# A minibinder against an archaeal ArsR regulator

The surface covered by this 80-residue helical minibinder was mostly a nonpolar helix face, flanked by arginines and a pair of strands. It belongs to an archaeal ArsR family transcriptional regulator.

Target sequence: MSRKHRKTYREIRQLILDAFDSGERTVNDIAQTTGLTWRTVNLHLIYLLGTQKIEPVFISSYVKIYRKKTEPAKTISGGRR

Starting binder: SEEDEIIEEIAEEFYESLTEMAEAFGMSTLELARALKEMYEMMGDADVEEVIAELERANPAMGRVFRAVVERFRALRARQ

The predicted pose of the binder on its target:
């Protein structure tokens, strides 16, 4: 067994956030993509929801689907959009 | 357990804001409080400070609850 660099809290957080680049994801989708446990994913999603990096798309007792929040519109002054 | 008692106290103290956030996140109030304690446990000290600051900016109610979680469980560990 070789010693490997273990991912830090922040690296795992970014890995999970990046998994949303492909679109809407459930907890199971993220866990399968990242190799993380559902518990670890769930805890990071609470952070990402609280800091408004992701948003819920559909929440039910059976499935919860999230997506990355869209980037803000281009910052321009005036009444253009 | 002593940890469970702290979780229940936080859930009671911050009941209204925790319940509102828990509904938005699709979980129970107690589940959210427990998740915040587990979030604290997965962090190093430097990450904790950054996360508190980020939450307080983006979601002040959640930031206040998380700060209380961090303070209570740090105090518990210092006594143990």
């Amino acid at each position: 067994m070789s010693r490997k660099h273990r991912k830090t809290y922040r690296e795992i957080r970014q890995l999970i956030l990046d998994a949303f680049d492909s679109g809407e994801r459930t907890v199971n989708d993220i866990a399968q993509t990242t190799g993380l446990t559902w518990r670890t994913v769930n805890l990071h999603l609470i952070y990402l929801l609280g800091t408004q990096k992701i948003e819920p798309v559909f929440i039910s007792s059976y499935v919860k689907i999230y997506r990355k929040k869209t980037e803000p519109a281009k910052t321009i002054s005036g009444g253009r959009r | 357990s002593e940890e469970d008692e702290i979780i229940e106290e936080i859930a009671e103290e911050f009941y209204e804001s925790l319940t509102e956030m828990a509904e938005a996140f699709g979980m129970s109030t107690l589940e959210l409080a427990r998740a915040l304690k587990e979030m604290y446990e997965m962090m190093g000290d430097a990450d904790v400070e950054e996360v508190i600051a980020e939450l307080e900016r983006a979601n002040p109610a959640m930031g206040r609850v998380f700060r209380a979680v961090v303070e209570r469980f740090r105090a518990l560990r210092a006594r143990q």

All structures and binding effects here were computed, and none was measured.

## The central helix face

The first candidate combined D47V and L55G, where binder Asp47 had rested against target Tyr9, and Leu55 against Gly50 and Thr51. It was predicted to bind more weakly. Val47 still met Tyr9, but Gly55 hardly reached the target, probably leaving a gap, and binder Ala58 lost its backbone hydrogen bond to target Gln52.

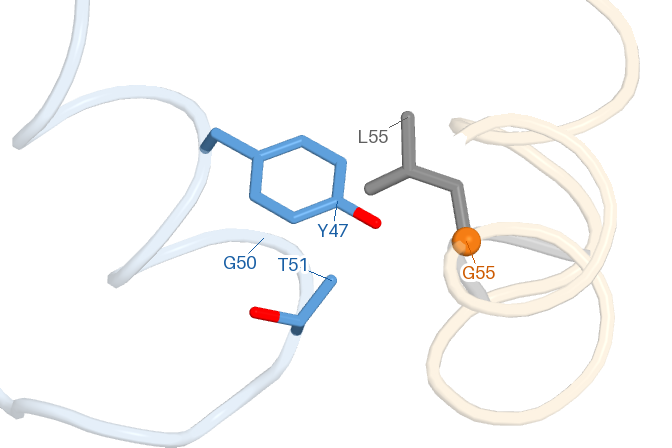
L55G near target Tyr47, Gly50 and Thr51, with the old side chain gray, the new orange and target residues blue. In every panel, a dashed line is a polar contact in that particular model; the description keeps to bonds found in a majority of the models.

Next, A35V replaced an alanine that grazed target Leu43 and Ile46, while D47A shortened the Tyr9 contact residue. The pair was expected to hurt. Val35 engaged target Asn42, Leu43 and Ile46, but binder Glu38 lost its salt bridge to Arg39, suggesting that added bulk displaced a neighbor.

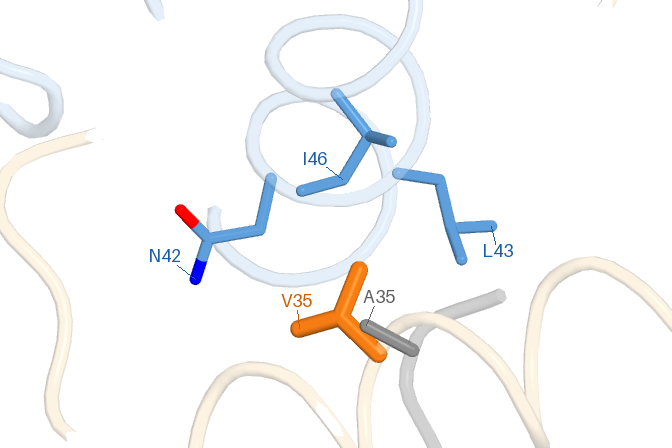
A35V beside target Asn42, Leu43 and Ile46.

G26S and L55I altered a glycine whose backbone bonded to target Lys64, and the leucine over Gly50 and Thr51. Together they were predicted to diminish binding. Ser26 traded that bond for contact with target Pro56 and Ile59. Ile55 kept only Gly50, perhaps because its branch lies closer to the backbone.

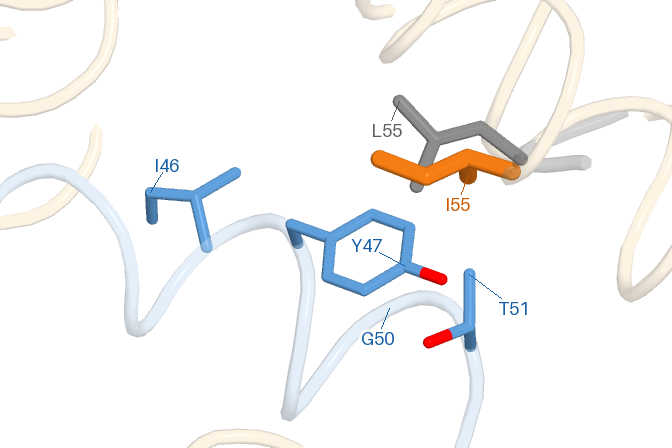
L55I with target Ile46, Tyr47, Gly50 and Thr51.

## The tyrosines and their arginine neighbors

Binder Val51 touched target Tyr9 and Tyr47, and Asn59 brushed Gly50. With V51I and N59E, predicted binding was far weaker. The binder could not be placed reliably, so no contacts explained the loss.

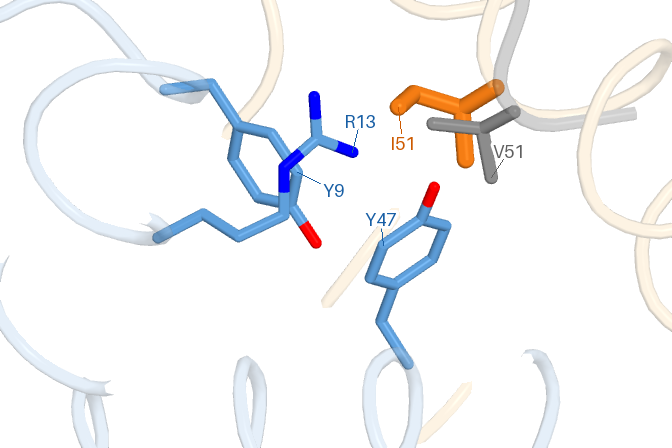
V51I near target Tyr9, Arg13 and Tyr47.

E50K and E54V replaced glutamates that formed salt bridges with target Arg10 and Arg13, respectively; Glu54 also hydrogen-bonded to Tyr47. This candidate was expected to hurt badly. No dependable binding arrangement emerged, plausibly because both acids were gone and a lysine now faced a positive patch.

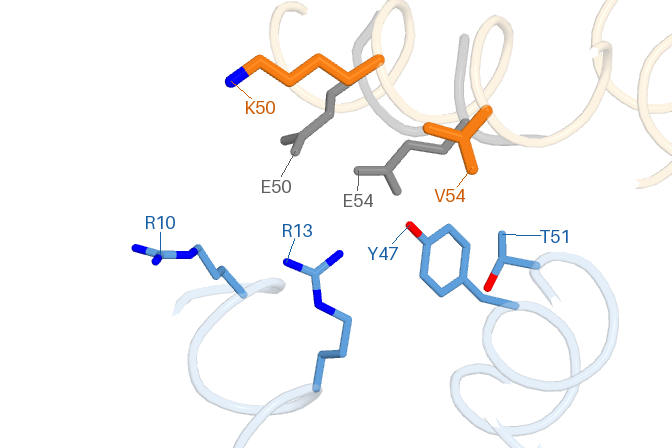
E54V and E50K with target Arg10, Arg13, Tyr47 and Thr51.

E50N and L55R revisited the partner of target Arg10 and the leucine covering Gly50 and Thr51. Again the binder was predicted to bind much more weakly, and its position was uncertain. Losing an acid while putting a charge at a nonpolar contact offered a likely explanation.

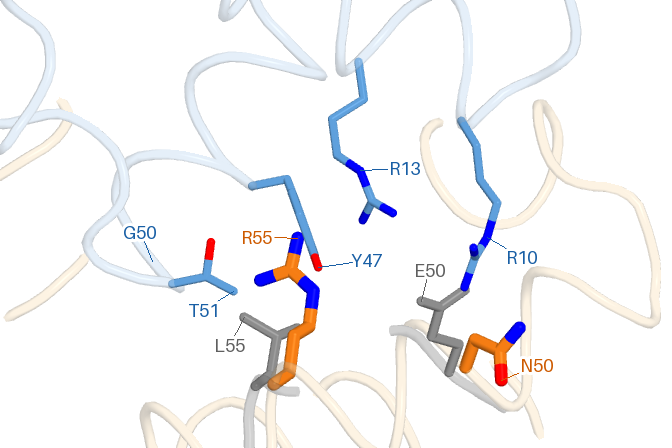
L55R and E50N with target Arg10, Arg13, Tyr47, Gly50 and Thr51.

## The two flanks

Binder Phe25 lay against target Leu49, and Asp47 against Tyr9. F25L with D47E was predicted to bind more tightly and became the running best. Leu25 reached both Leu45 and Leu49, while Glu47 kept Tyr9. Binder Met21 gained Leu49 and Ala24 made a backbone hydrogen bond to target Tyr66, although the Lys64 bond disappeared. The smaller leucine may have let the first helix settle closer.

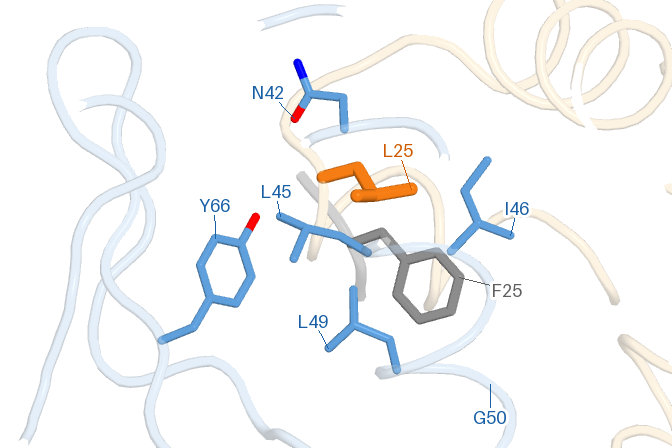
F25L among target Asn42, Leu45, Ile46, Leu49, Gly50 and Tyr66.

In this background, V51Q and N59H changed residues touching target Tyr47 and Gly50. Predicted binding was essentially unchanged, and neither was kept. Gln51 added hydrogen bonds to Arg13 and Tyr47, and His59 retained Gly50, but binder Glu47 slipped off Tyr9. The gains and losses may have cancelled.

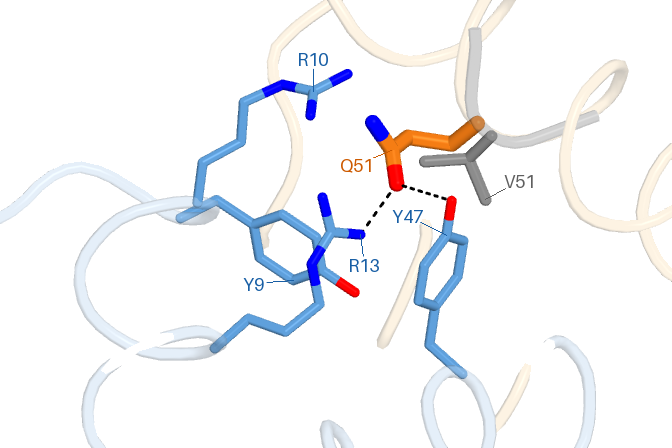
V51Q near target Tyr9, Arg10, Arg13 and Tyr47.

A24L and L32F enlarged the alanine bonded to target Tyr66 and a leucine resting on Ile46. They were predicted to boost binding, and both entered the running best. Leu24 preserved the backbone bond and reached target Pro56 and Ile59, while Phe32 stayed on Ile46. Covering more nonpolar surface probably contributed.

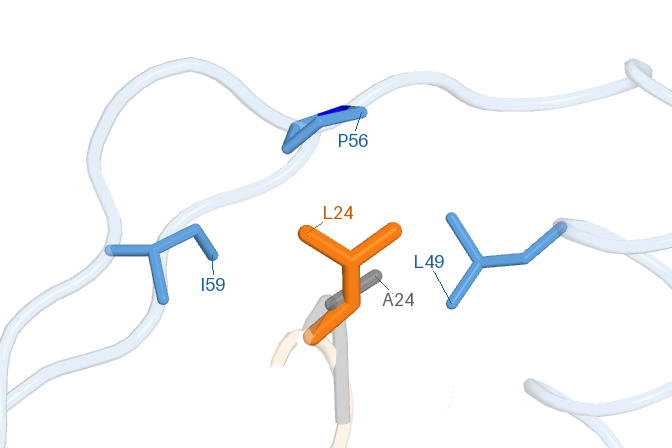
A24L beside target Leu49, Pro56 and Ile59.

E41D shortened a binder residue with no persistent target contact, and E54D one that lay against and hydrogen-bonded to target Tyr47. The pair was expected to make little difference and was left behind. Asp41 stayed unengaged and Asp54 preserved both interactions, so the shorter acid apparently sufficed.

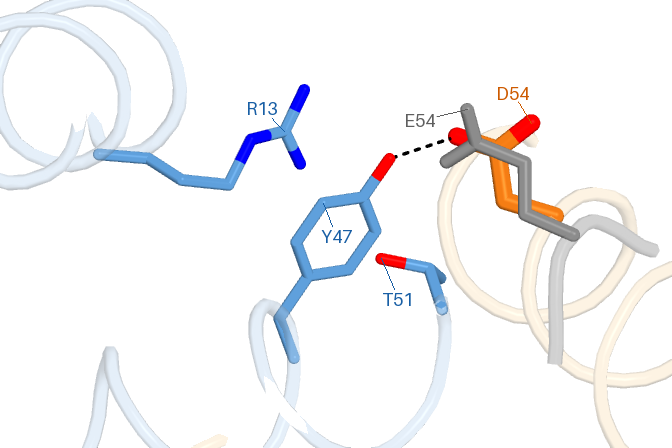
E54D with target Arg13, Tyr47 and Thr51.

## Around the target's Ile46 and Leu49

Binder Leu25 now sat against target Leu45, Ile46 and Leu49, while Ala35 skimmed Arg39, Leu43 and Ile46. L25Q with A35L was predicted to diminish binding sharply. Leu35 met Leu43; Gln25 kept Ile46 and hydrogen-bonded to Tyr66 but abandoned both leucines. Binder Met21 and Leu24 lost contacts too, suggesting that a polar amide suited this greasy patch poorly.

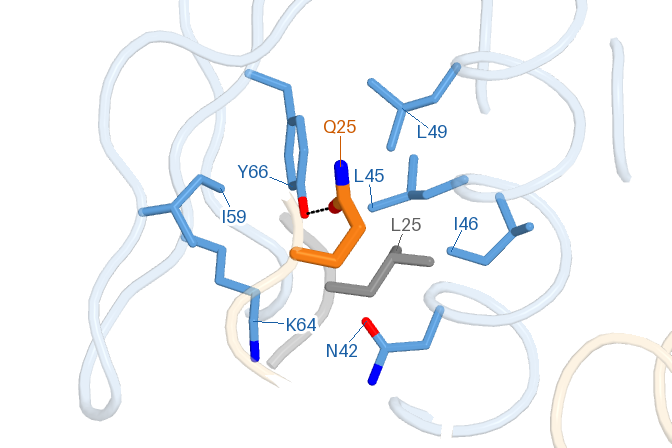
L25Q among target Asn42, Leu45, Ile46, Leu49, Ile59, Lys64 and Tyr66.

E23P replaced a glutamate at the fringe of target Ile59 and Lys64, and L55Q the leucine on Gly50 and Thr51. Weaker binding was predicted. Pro23 only grazed Ile59, and Gln55 made merely glancing contacts. Looser packing could account for this, as could proline straining the first helix.

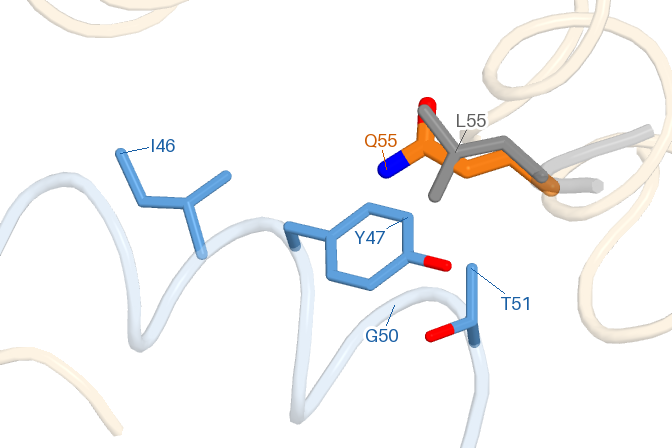
L55Q near target Ile46, Tyr47, Gly50 and Thr51.

L25F restored the original ring against target Leu45, Ile46 and Leu49, while M62F changed a methionine that no longer touched the target consistently. These changes were expected to hurt substantially. Phe25 retained those partners and Phe62 reached Ile46 and Gly50, but binder Met21 lost Leu49 and Leu24 lost Pro56. The rings may have crowded the first helix.

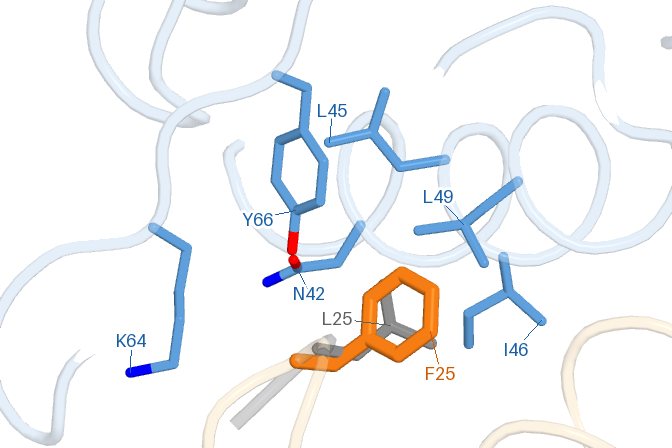
L25F among target Asn42, Leu45, Ile46, Leu49, Lys64 and Tyr66.

L25D and E50Y swapped out that same leucine and the glutamate paired with target Arg10. The candidate was predicted to bind far more weakly. No trustworthy complex resulted; burying a carboxylate and removing a salt bridge could each have been costly.

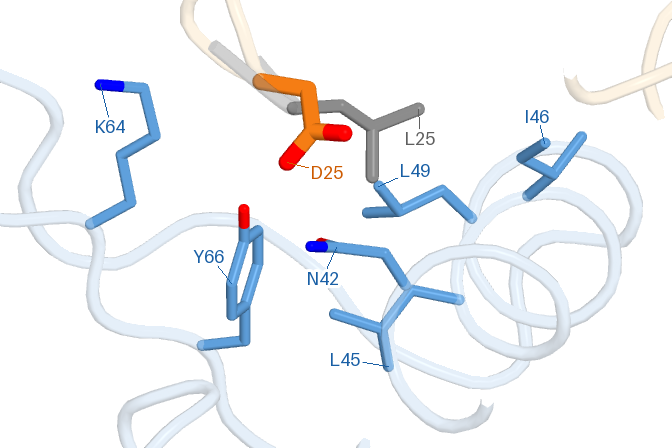
L25D laid onto the earlier design's pose, with target Asn42, Leu45, Ile46, Leu49, Lys64 and Tyr66.

## Arg39 and Tyr47 of the target

Binder Glu38 paired with target Arg39 and touched Leu43, while Val51 met Tyr47. E38R with V51Y was predicted to weaken binding greatly. Arg38 kept Leu43 but brought like charges together at Arg39. Tyr51 contacted Tyr47 and Thr51, while binder Met42 lost Leu43 and His44. Repulsion and extra bulk were both plausible causes.

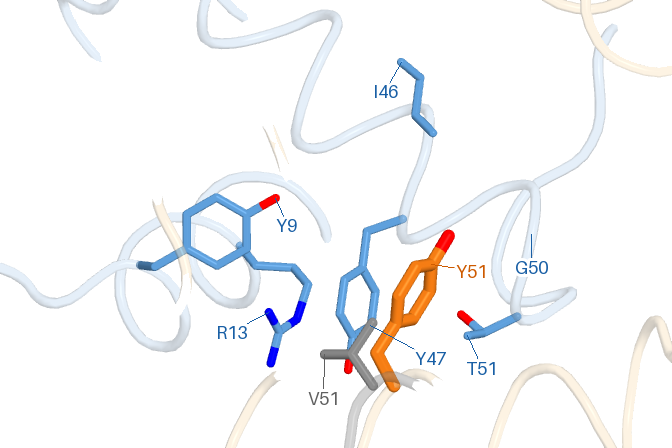
V51Y near target Tyr9, Arg13, Ile46, Tyr47, Gly50 and Thr51.

E54D returned at the target Tyr47 contact, now with A58S, whose alanine touched Thr51 and bonded through its backbone to Gln52. This combination was expected to help and became the running best. Both residues kept their partners. Elsewhere, binder Leu36 gained Ile46, Met39 gained Tyr47 and Glu47 hydrogen-bonded to Thr8, though Leu25 lost Ile46 and Leu55 lost Thr51. The earlier neutral E54D candidate hinted at a role for Ser58, without isolating it.

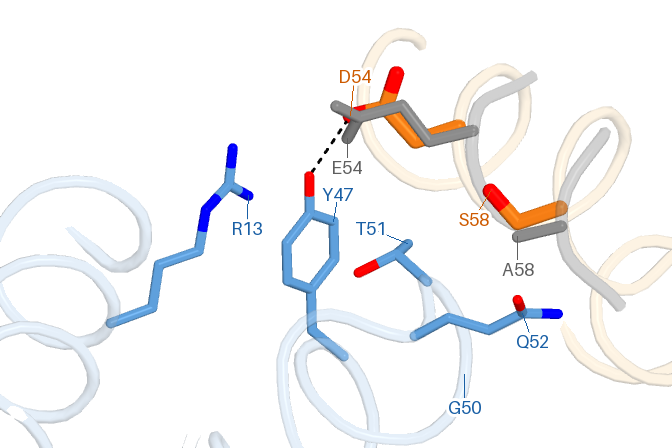
E54D and A58S with target Arg13, Tyr47, Gly50, Thr51 and Gln52.

## What the target asks of a binder

The best design overall carried A24L, F25L, L32F, D47E, E54D and A58S. It was predicted to bind far more tightly than the start, with a confidently modelled interface.

Final binder: SEEDEIIEEIAEEFYESLTEMAELLGMSTLEFARALKEMYEMMGDAEVEEVIADLERSNPAMGRVFRAVVERFRALRARQ

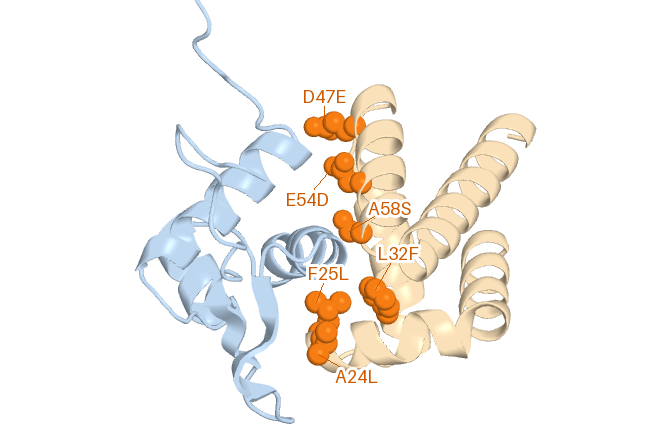
The whole final complex, with the target pale blue, the binder pale orange and side chains differing from the start as orange spheres.

Because changes came in pairs, single-position preferences remained inferences. The predictions favored a fitted nonpolar center: binder Met21 and Leu25 on target Leu49, Leu24 on Pro56, Phe32 and Leu36 on Ile46, Met39 and Met42 across Tyr9, Leu43 and Tyr47, and Leu55 over Gly50.

Around it they favored acids: binder Glu38 facing target Arg39, Glu50 facing Arg10 and Arg13, Glu47 bonding to Thr8 and the adjacent backbone, and Asp or Glu at 54 bonding to Tyr47. Small Ser58 suited Thr51 and Gln52.

They argued against positive charge opposite the arginines, polar or aromatic residues at binder position 25, enlarging Ala35, larger hydrophobic side chains at 51, and replacing Glu50 or Leu55.